Biochemist: The target is a Neisseria addiction module antidote protein of the HigA family, and the binder is a 91-residue minibinder.

Target: MKMHNPAHPGLVLKEYINGASITDIAKRLGVSRVALSRIVNAQSSITPEMAVRLSQLLNTSPDFWLNMQAGYDLWQIRQRKTFDIAPLFPEPPLSSMQTGARA

Starting design: SDEEQAIFLSRRRDMLRHLKQMKKLVKRKGSVNATTIVTLFLALLKHMAPHIPEKKVKEFADYLEDVAAKNDRVDLELFEEMESKLVSLTE

Structure prediction before any mutation:
Amino acid sequence: MKMHNPAHPGLVLKEYINGASITDIAKRLGVSRVALSRIVNAQSSITPEMAVRLSQLLNTSPDFWLNMQAGYDLWQIRQRKTFDIAPLFPEPPLSSMQTGARA
Amino acid sequence: SDEEQAIFLSRRRDMLRHLKQMKKLVKRKGSVNATTIVTLFLALLKHMAPHIPEKKVKEFADYLEDVAAKNDRVDLELFEEMESKLVSLTE
């Protein structure tokens, strides 16, 4: 199932750390204040390395942060663009959808 | 099947931890931006989706979108309603 209208994951992070200084959280994460500030203001993506750092800080799995970022990126592209790319191989017979359609 | 159950329990534990942390924030602030809360719940739903019937995943996603359409902010009462619905899908 595709997610609808996701917020940038940095905005979710911003709420998690609300009430703490960006400088202090960046020190705890071992990153620059600028790097963290860009993420929480939705100006930079959460990278795999950052996802690992966040998982340690927040006692979560890194997959959580990466999946939110991937969902946001995919939603953004799908809202703005379609591509006309023929499949390299015919669609497998597991679907009743027209050949070439893919979610 | 023992591996599948372990994966499920680990994912459910992660989900509950995220809900607990965000609920504390909602309690402290009185309310939180609805788009942010709905995005959290959608991420949690995706995290748990392999263990939930596809029809119920879609129904909950539609519910979340309705919440975002009708509310600017989520207070504790609404958060707990959303939480209860999501947790019940994993029982």
């Amino acid at each position: 199932m595709k997610m609808h209208n996701p917020a940038h994951p940095g905005l979710v992070l911003k709420e998690y750390i609300n009430g703490a200084s960006i400088t202090d959280i960046a020190k705890r994460l071992g990153v620059s204040r600028v790097a963290l500030s860009r993420i929480v203001n939705a100006q930079s993506s959460i990278t795999p390395e950052m996802a690992v750092r966040l998982s340690q800080l927040l006692n979560t799995s890194p997959d959580f942060w990466l999946n939110m970022q991937a969902g946001y990126d995919l939603w953004q592209i799908r809202q703005r663009k379609t591509f006309d790319i023929a499949p390299l191989f015919p669609e497998p017979p597991l679907s009743s959808m027209q050949t070439g359609a893919r979610a | 099947s023992d591996e599948e159950q372990a994966i499920f329990l680990s994912r459910r534990r992660d989900m509950l931890r995220h809900l607990k942390q965000m609920k504390k924030l909602v309690k402290r602030k009185g309310s939180v931006n609805a788009t942010t809360i709905v995005t959290l719940f959608l991420a949690l739903l995706k995290h748990m989706a392999p263990h939930i019937p596809e029809k119920k995943v879609k129904e909950f996603a539609d519910y979340l979108e309705d919440v975002a359409a009708k509310n600017d902010r989520v207070d504790l009462e609404l958060f707990e309603e959303m939480e209860s619905k999501l947790v019940s899908l994993t029982e």

How does the binder sit?

Structural biologist: Every structure and outcome here is computed rather than measured. Binder helix 1 lies along target Glu15, Tyr16 and the loop around Asn59. Helix 2 covers target Met3, Ala7, Val12, Phe64 and Met68, a largely nonpolar surface. Residues are the binder's unless I say target.

Biochemist: What happens with R17Y, V32Y and E65Y?

Structural biologist: Arg17 hydrogen-bonds to target Asn59's backbone, Val32 touches target Glu15, and Glu65 grazes target His4. Predicted affinity is about unchanged. Tyr17 bonds to target Leu58's backbone, Tyr32 bonds to target Glu15, and Tyr65 meets target Met3. Losing Lys29's salt bridge may offset these gains.

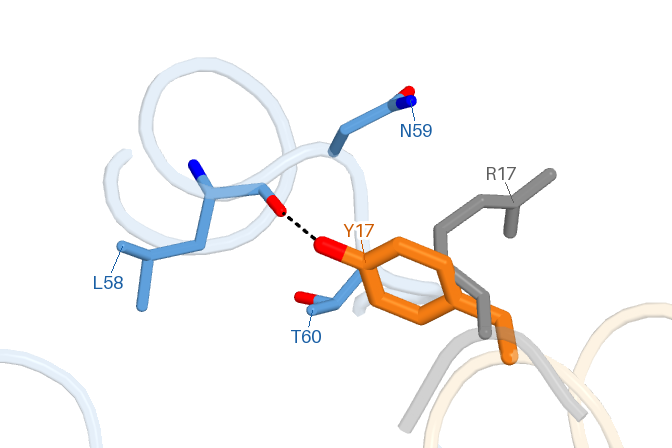
R17Y beside target Leu58, Asn59 and Thr60, with the old side chain gray, the new one orange and target residues blue. Each close-up shows one of several predicted models, with close polar atoms joined by dashes; the text follows the consensus of the predictions, so the two can differ.

Biochemist: And T36Y, T39Y and L42V?

Structural biologist: Both threonines touch target Val12, Thr39 bonds to target Ala7's backbone, and Leu42 contacts target Met3. This design comes out behind in the prediction. No reliable pose emerges; perhaps two tyrosines crowd helix 2's contact face.

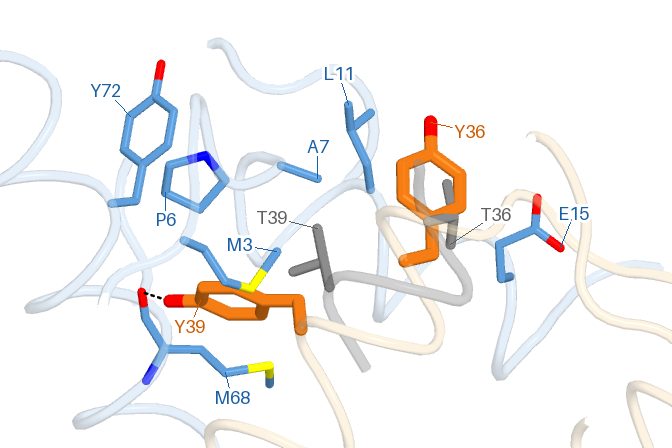
T39Y and T36Y near target Met3, Ala7, Leu11 and Glu15.

Biochemist: What about Q21E with L40A?

Structural biologist: Gln21 bonds to target Leu58's backbone, and Leu40 lies against target Tyr16 and Phe64. The design is level with the start. Glu21 bonds to target Asn59 and Ala40 still reaches target Phe64, which may suffice.

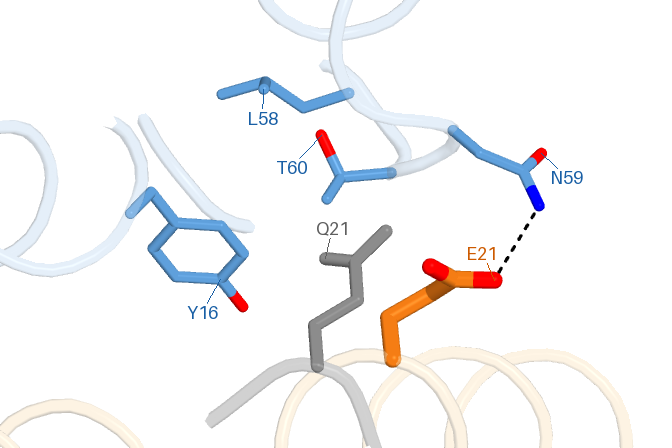
Q21E with target Tyr16, Leu58 and Asn59.

Biochemist: R17F, K58Y and E65K?

Structural biologist: Of these, only Arg17 has a firm contact, with target Asn59. The prediction hardly moves. Phe17 rests on target Leu58 and Thr60, possibly compensating for the lost hydrogen bond, while the other two contribute little contact.

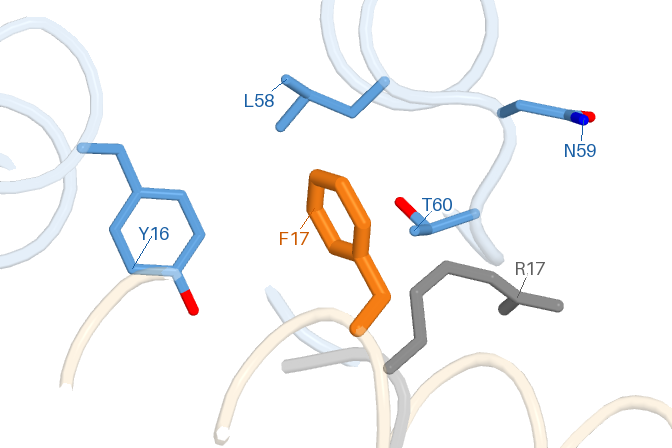
R17F among target Leu58, Asn59 and Thr60.

Biochemist: E54I alone?

Structural biologist: Glu54, in helix 3, has no lasting target contact. Predicted affinity stays similar, probably because isoleucine has none either.

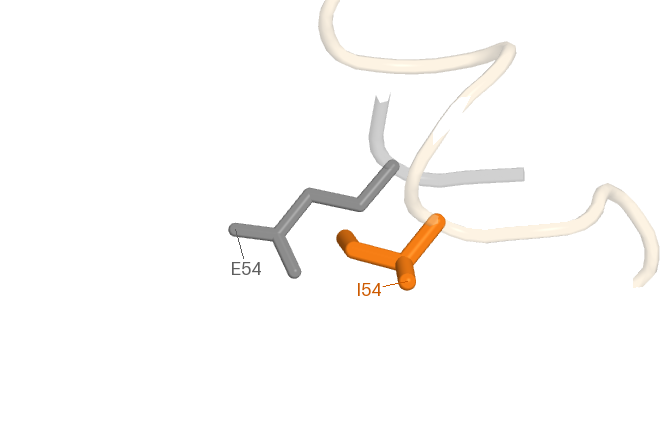
E54I, with no target residue near enough to draw.

Biochemist: How do H18F, M22R and K29R fare?

Structural biologist: His18 hydrogen-bonds to target Tyr16, Met22 touches target Glu15 and Tyr16, and Lys29 forms a salt bridge with that glutamate. The design is inferior by the score. Without a dependable pose, the cause remains unclear.

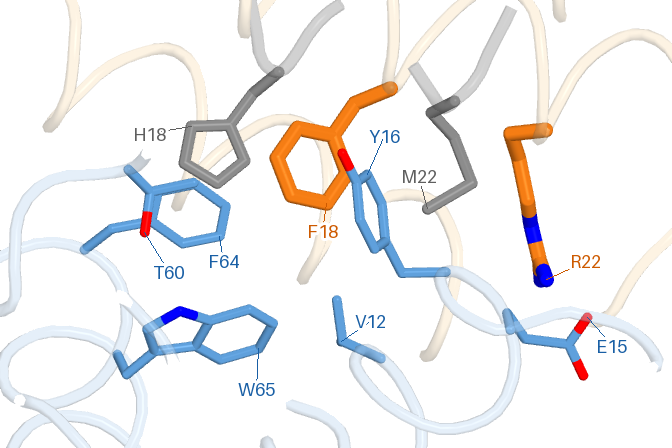
H18F and M22R near target Glu15, Tyr16 and Phe64.

Biochemist: And Q21F, R28Y and A43Y?

Structural biologist: Gln21 contacts target Tyr16 and Leu58, Arg28 brushes target Asn18, and Ala43 sits on target Phe64 and Met68. It is roughly a tie, so the start remains the best design so far. Phe21 keeps target Tyr16, and Tyr43 reaches target Met3, Asn67 and Met68 without evident net benefit.

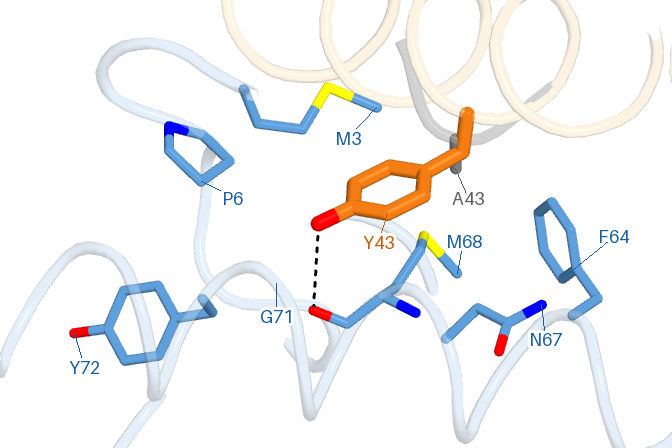
A43Y beside target Met3, Phe64, Asn67 and Met68.

Biochemist: What does L42F do?

Structural biologist: Leu42, in helix 2, rests on target Met3. Predicted affinity increases greatly, and L42F is carried forward. Phe42 contacts target Met1 as well as Met3, Lys46 gains target Met1, and Glu65 bonds to target His4's backbone. The broader ring probably gives the target's N-terminal segment a better surface to settle on.

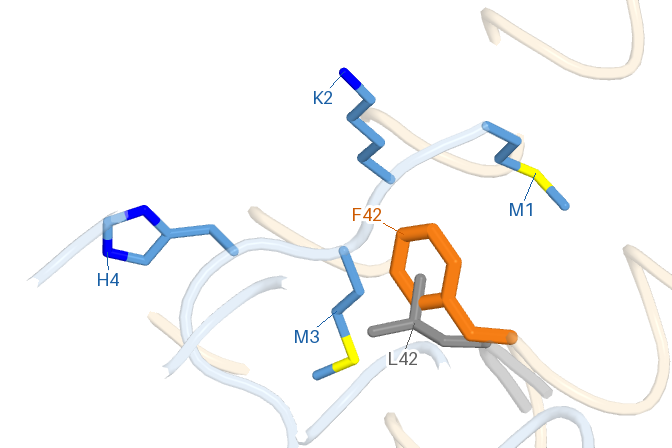
L42F with target Met1, Lys2, Met3 and His4.

Biochemist: On that background, T36L, L40Q and E65N?

Structural biologist: Thr36 touches target Val12, Leu40 target Tyr16 and Phe64, and Glu65 target Met3 and His4. The design comes out ahead in the prediction, and all three stay. Leu36 reaches target Leu11 and Glu15, Gln40 keeps both aromatic contacts while bonding to target Tyr16, and Asn65 bonds to the backbone of target Lys2 and His4. Added hydrogen bonds may help, but no replacement is isolated.

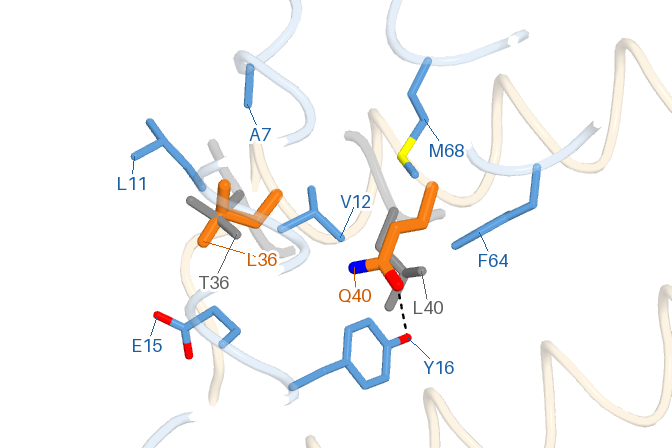
L40Q and T36L among target Leu11, Val12, Tyr16 and Phe64.

Biochemist: R17H?

Structural biologist: Arg17 still bonds to target Asn59's backbone. The prediction is essentially unchanged. Histidine makes the same bond, suggesting arginine's length and charge are dispensable.

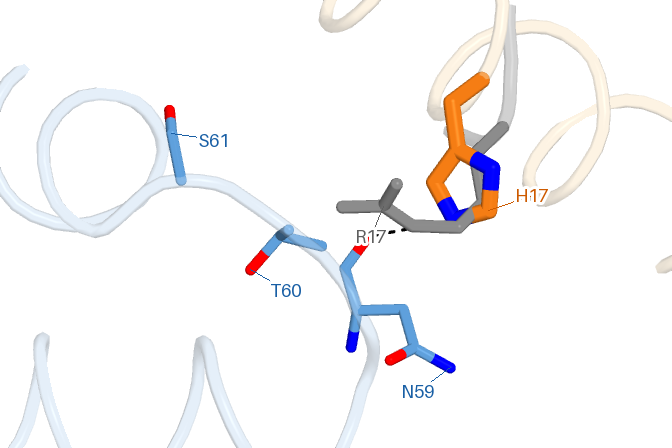
R17H beside target Asn59, Thr60 and Ser61.

Biochemist: What about K29N, T35Q and F42V?

Structural biologist: Lys29 pairs with target Glu15, Thr35 touches target Ala7, and Phe42 covers target Lys2 and Met3. Predicted affinity decreases. Gln35 adds a bond to target Asn5's backbone, but Asn29 reduces the salt bridge to a hydrogen bond, and Val42 retains only target Met3. Given L42F, losing the ring likely contributes.

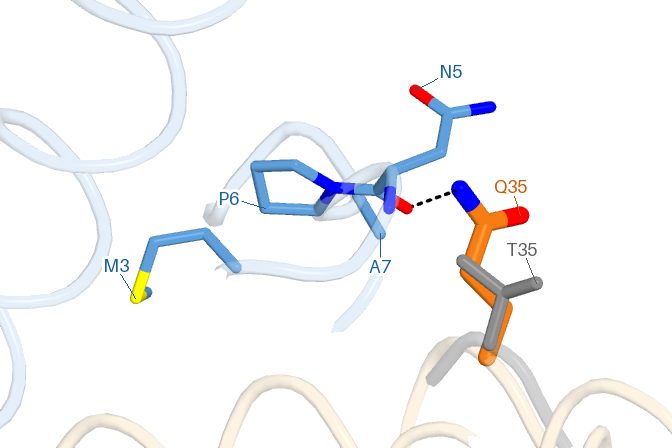
T35Q near target Asn5, Pro6 and Ala7.

Biochemist: And R28V, K29L and T39V?

Structural biologist: Arg28 skims target Glu15 and Tyr16, Lys29 has its salt bridge, and Thr39 bonds to target Ala7's backbone beside target Met3 and Met68. This design falls far behind in the prediction. Val28 and Leu29 make little contact. Val39, shaped like threonine but lacking its hydroxyl, keeps both methionines and loses the bond. Either lost polar interaction could be responsible.

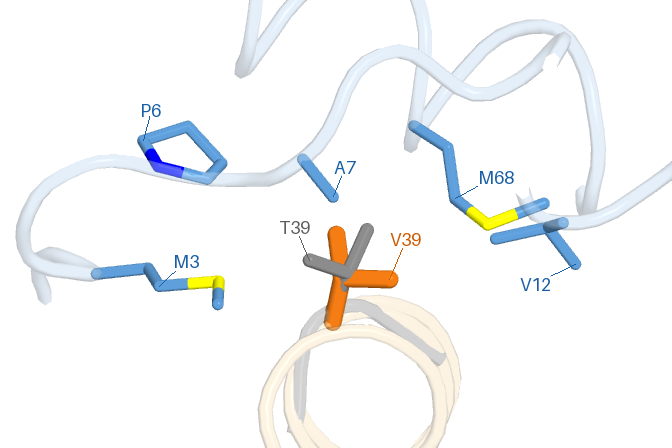
T39V with target Met3, Ala7 and Met68.

Biochemist: D14M, R17G and L36Y?

Structural biologist: Asp14 grazes target Ser61, Arg17 holds target Asn59, and Leu36 contacts target Leu11 and Glu15. The result is far inferior by the score. Met14 rests on target Ser61 and Tyr36 adds target Ala7, but Gly17 loses contact. Glycine may destabilize helix 1, or tyrosine may be too bulky.

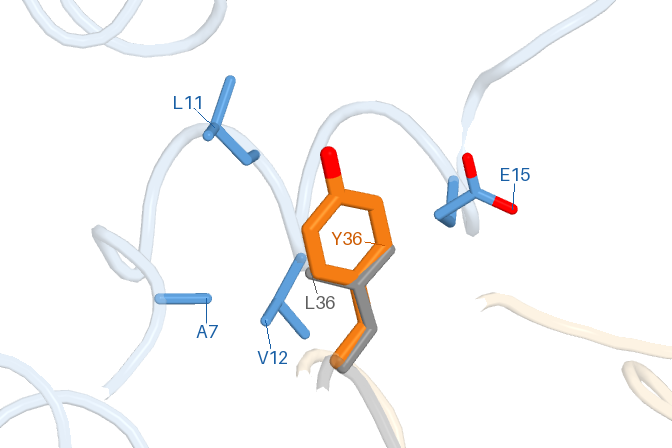
L36Y beside target Ala7, Leu11 and Glu15.

Biochemist: How about Q21E with T39I?

Structural biologist: Gln21 bonds to the target backbone at Leu58 and Asn59, and Thr39 does so at target Ala7. Predicted affinity decreases sharply. Glu21 only brushes target Asn59, while Ile39 fills threonine's site without its hydrogen bond. Q21E was tolerated in another combination, so suspicion falls on the missing hydroxyl.

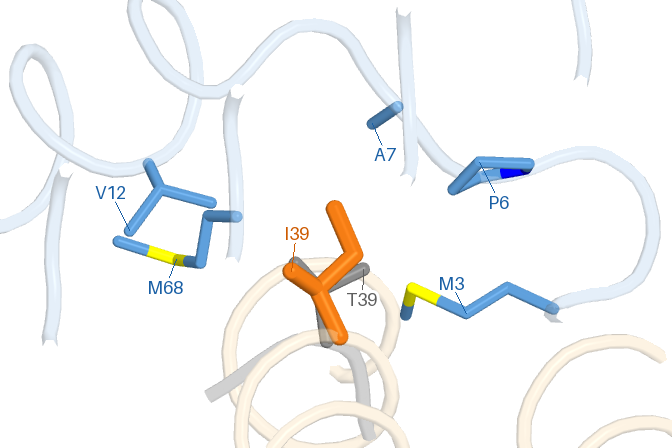
T39I among target Met3, Pro6, Ala7 and Met68.

Biochemist: M22Y by itself?

Structural biologist: Met22 now only grazes target Tyr16. The design comes out far behind in the prediction. Tyr22 presses against that tyrosine, while Gln40 loses its packing there, so the new ring may disrupt a better arrangement.

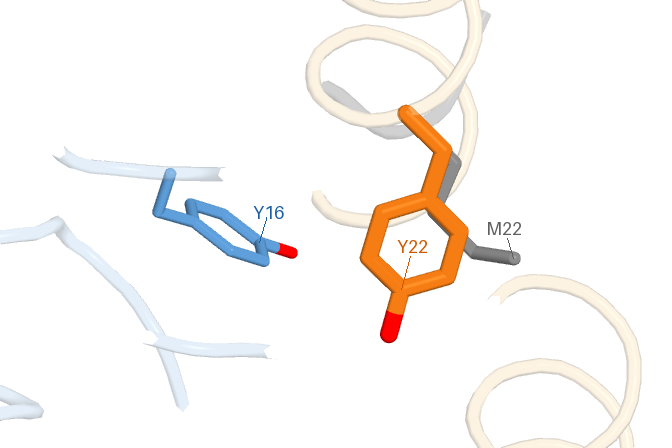
M22Y next to target Tyr16.

Biochemist: And H18D with H47M?

Structural biologist: His18 touches target Thr60 and Phe64 and bonds to target Ser61's backbone; His47 skims target Ser61, Asp63 and Asn67. The design is far superior by the score and becomes the best design so far. Asp18 keeps histidine's contacts and adds a bond to target Ser61's side chain, while Met47 stays peripheral. A carboxylate suits backbone and hydroxyl donors, a plausible explanation, though either replacement could contribute.

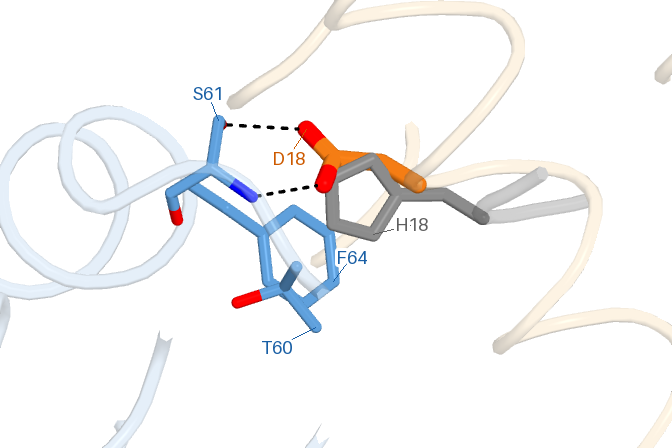
H18D with target Thr60, Ser61 and Phe64.

Biochemist: What about D14L, R28E and K46E?

Structural biologist: Asp14 touches target Ser61 near the like-charged target Asp63, Arg28 brushes target Tyr16, and Lys46 contacts target Asn67. Predicted affinity holds about steady, so none is kept. Leu14 and Glu46 preserve the packing, and Glu28 makes no lasting contact. Removing the apparent repulsion brings no visible gain in this combination.

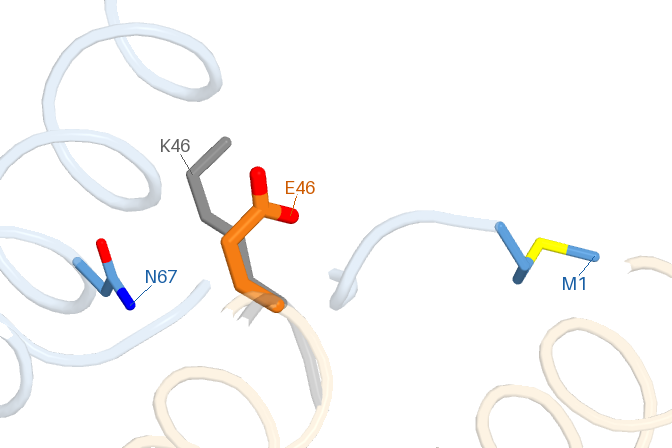
K46E near target Met1 and Asn67.

Biochemist: Which design is best overall?

Structural biologist: The one carrying H18D, T36L, L40Q, L42F, H47M and E65N, far ahead of the start in the prediction and with a confidently modelled interface.

Its sequence: SDEEQAIFLSRRRDMLRDLKQMKKLVKRKGSVNATLIVTQFFALLKMMAPHIPEKKVKEFADYLNDVAAKNDRVDLELFEEMESKLVSLTE

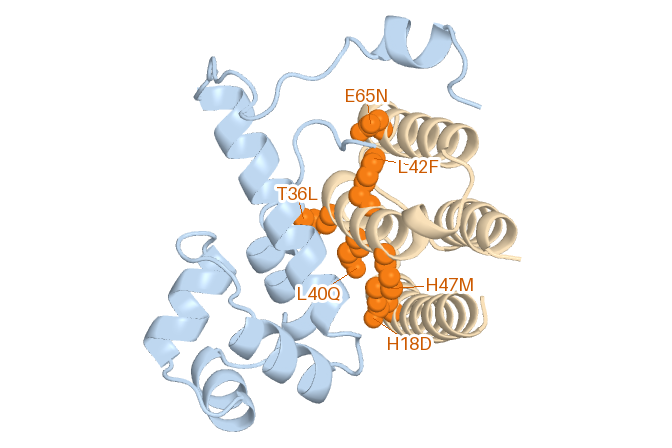
The whole final complex, target pale blue and binder pale orange, with side chains that differ from the start as orange spheres.

Biochemist: So what does this target want?

Structural biologist: The predictions most clearly favor phenylalanine at binder position 42, against the target's N-terminal segment around Met3. From combined replacements, they also favor well-placed polar groups: Thr39 for target Ala7's backbone, Asp18 for target Ser61, Gln40 for target Tyr16, Asn65 for the backbone of target Lys2 and His4, and probably Lys29 for target Glu15. Leu36 supplies nonpolar packing against target Leu11 and Val12.

Position 54 tolerates isoleucine, and position 17 accepts several ring-bearing residues. Avoid tyrosine at 22, and be wary of replacing Thr39 or using glycine at 17, tyrosine at 36 or valine at 42: every design doing so falls behind in the prediction, though always alongside other replacements.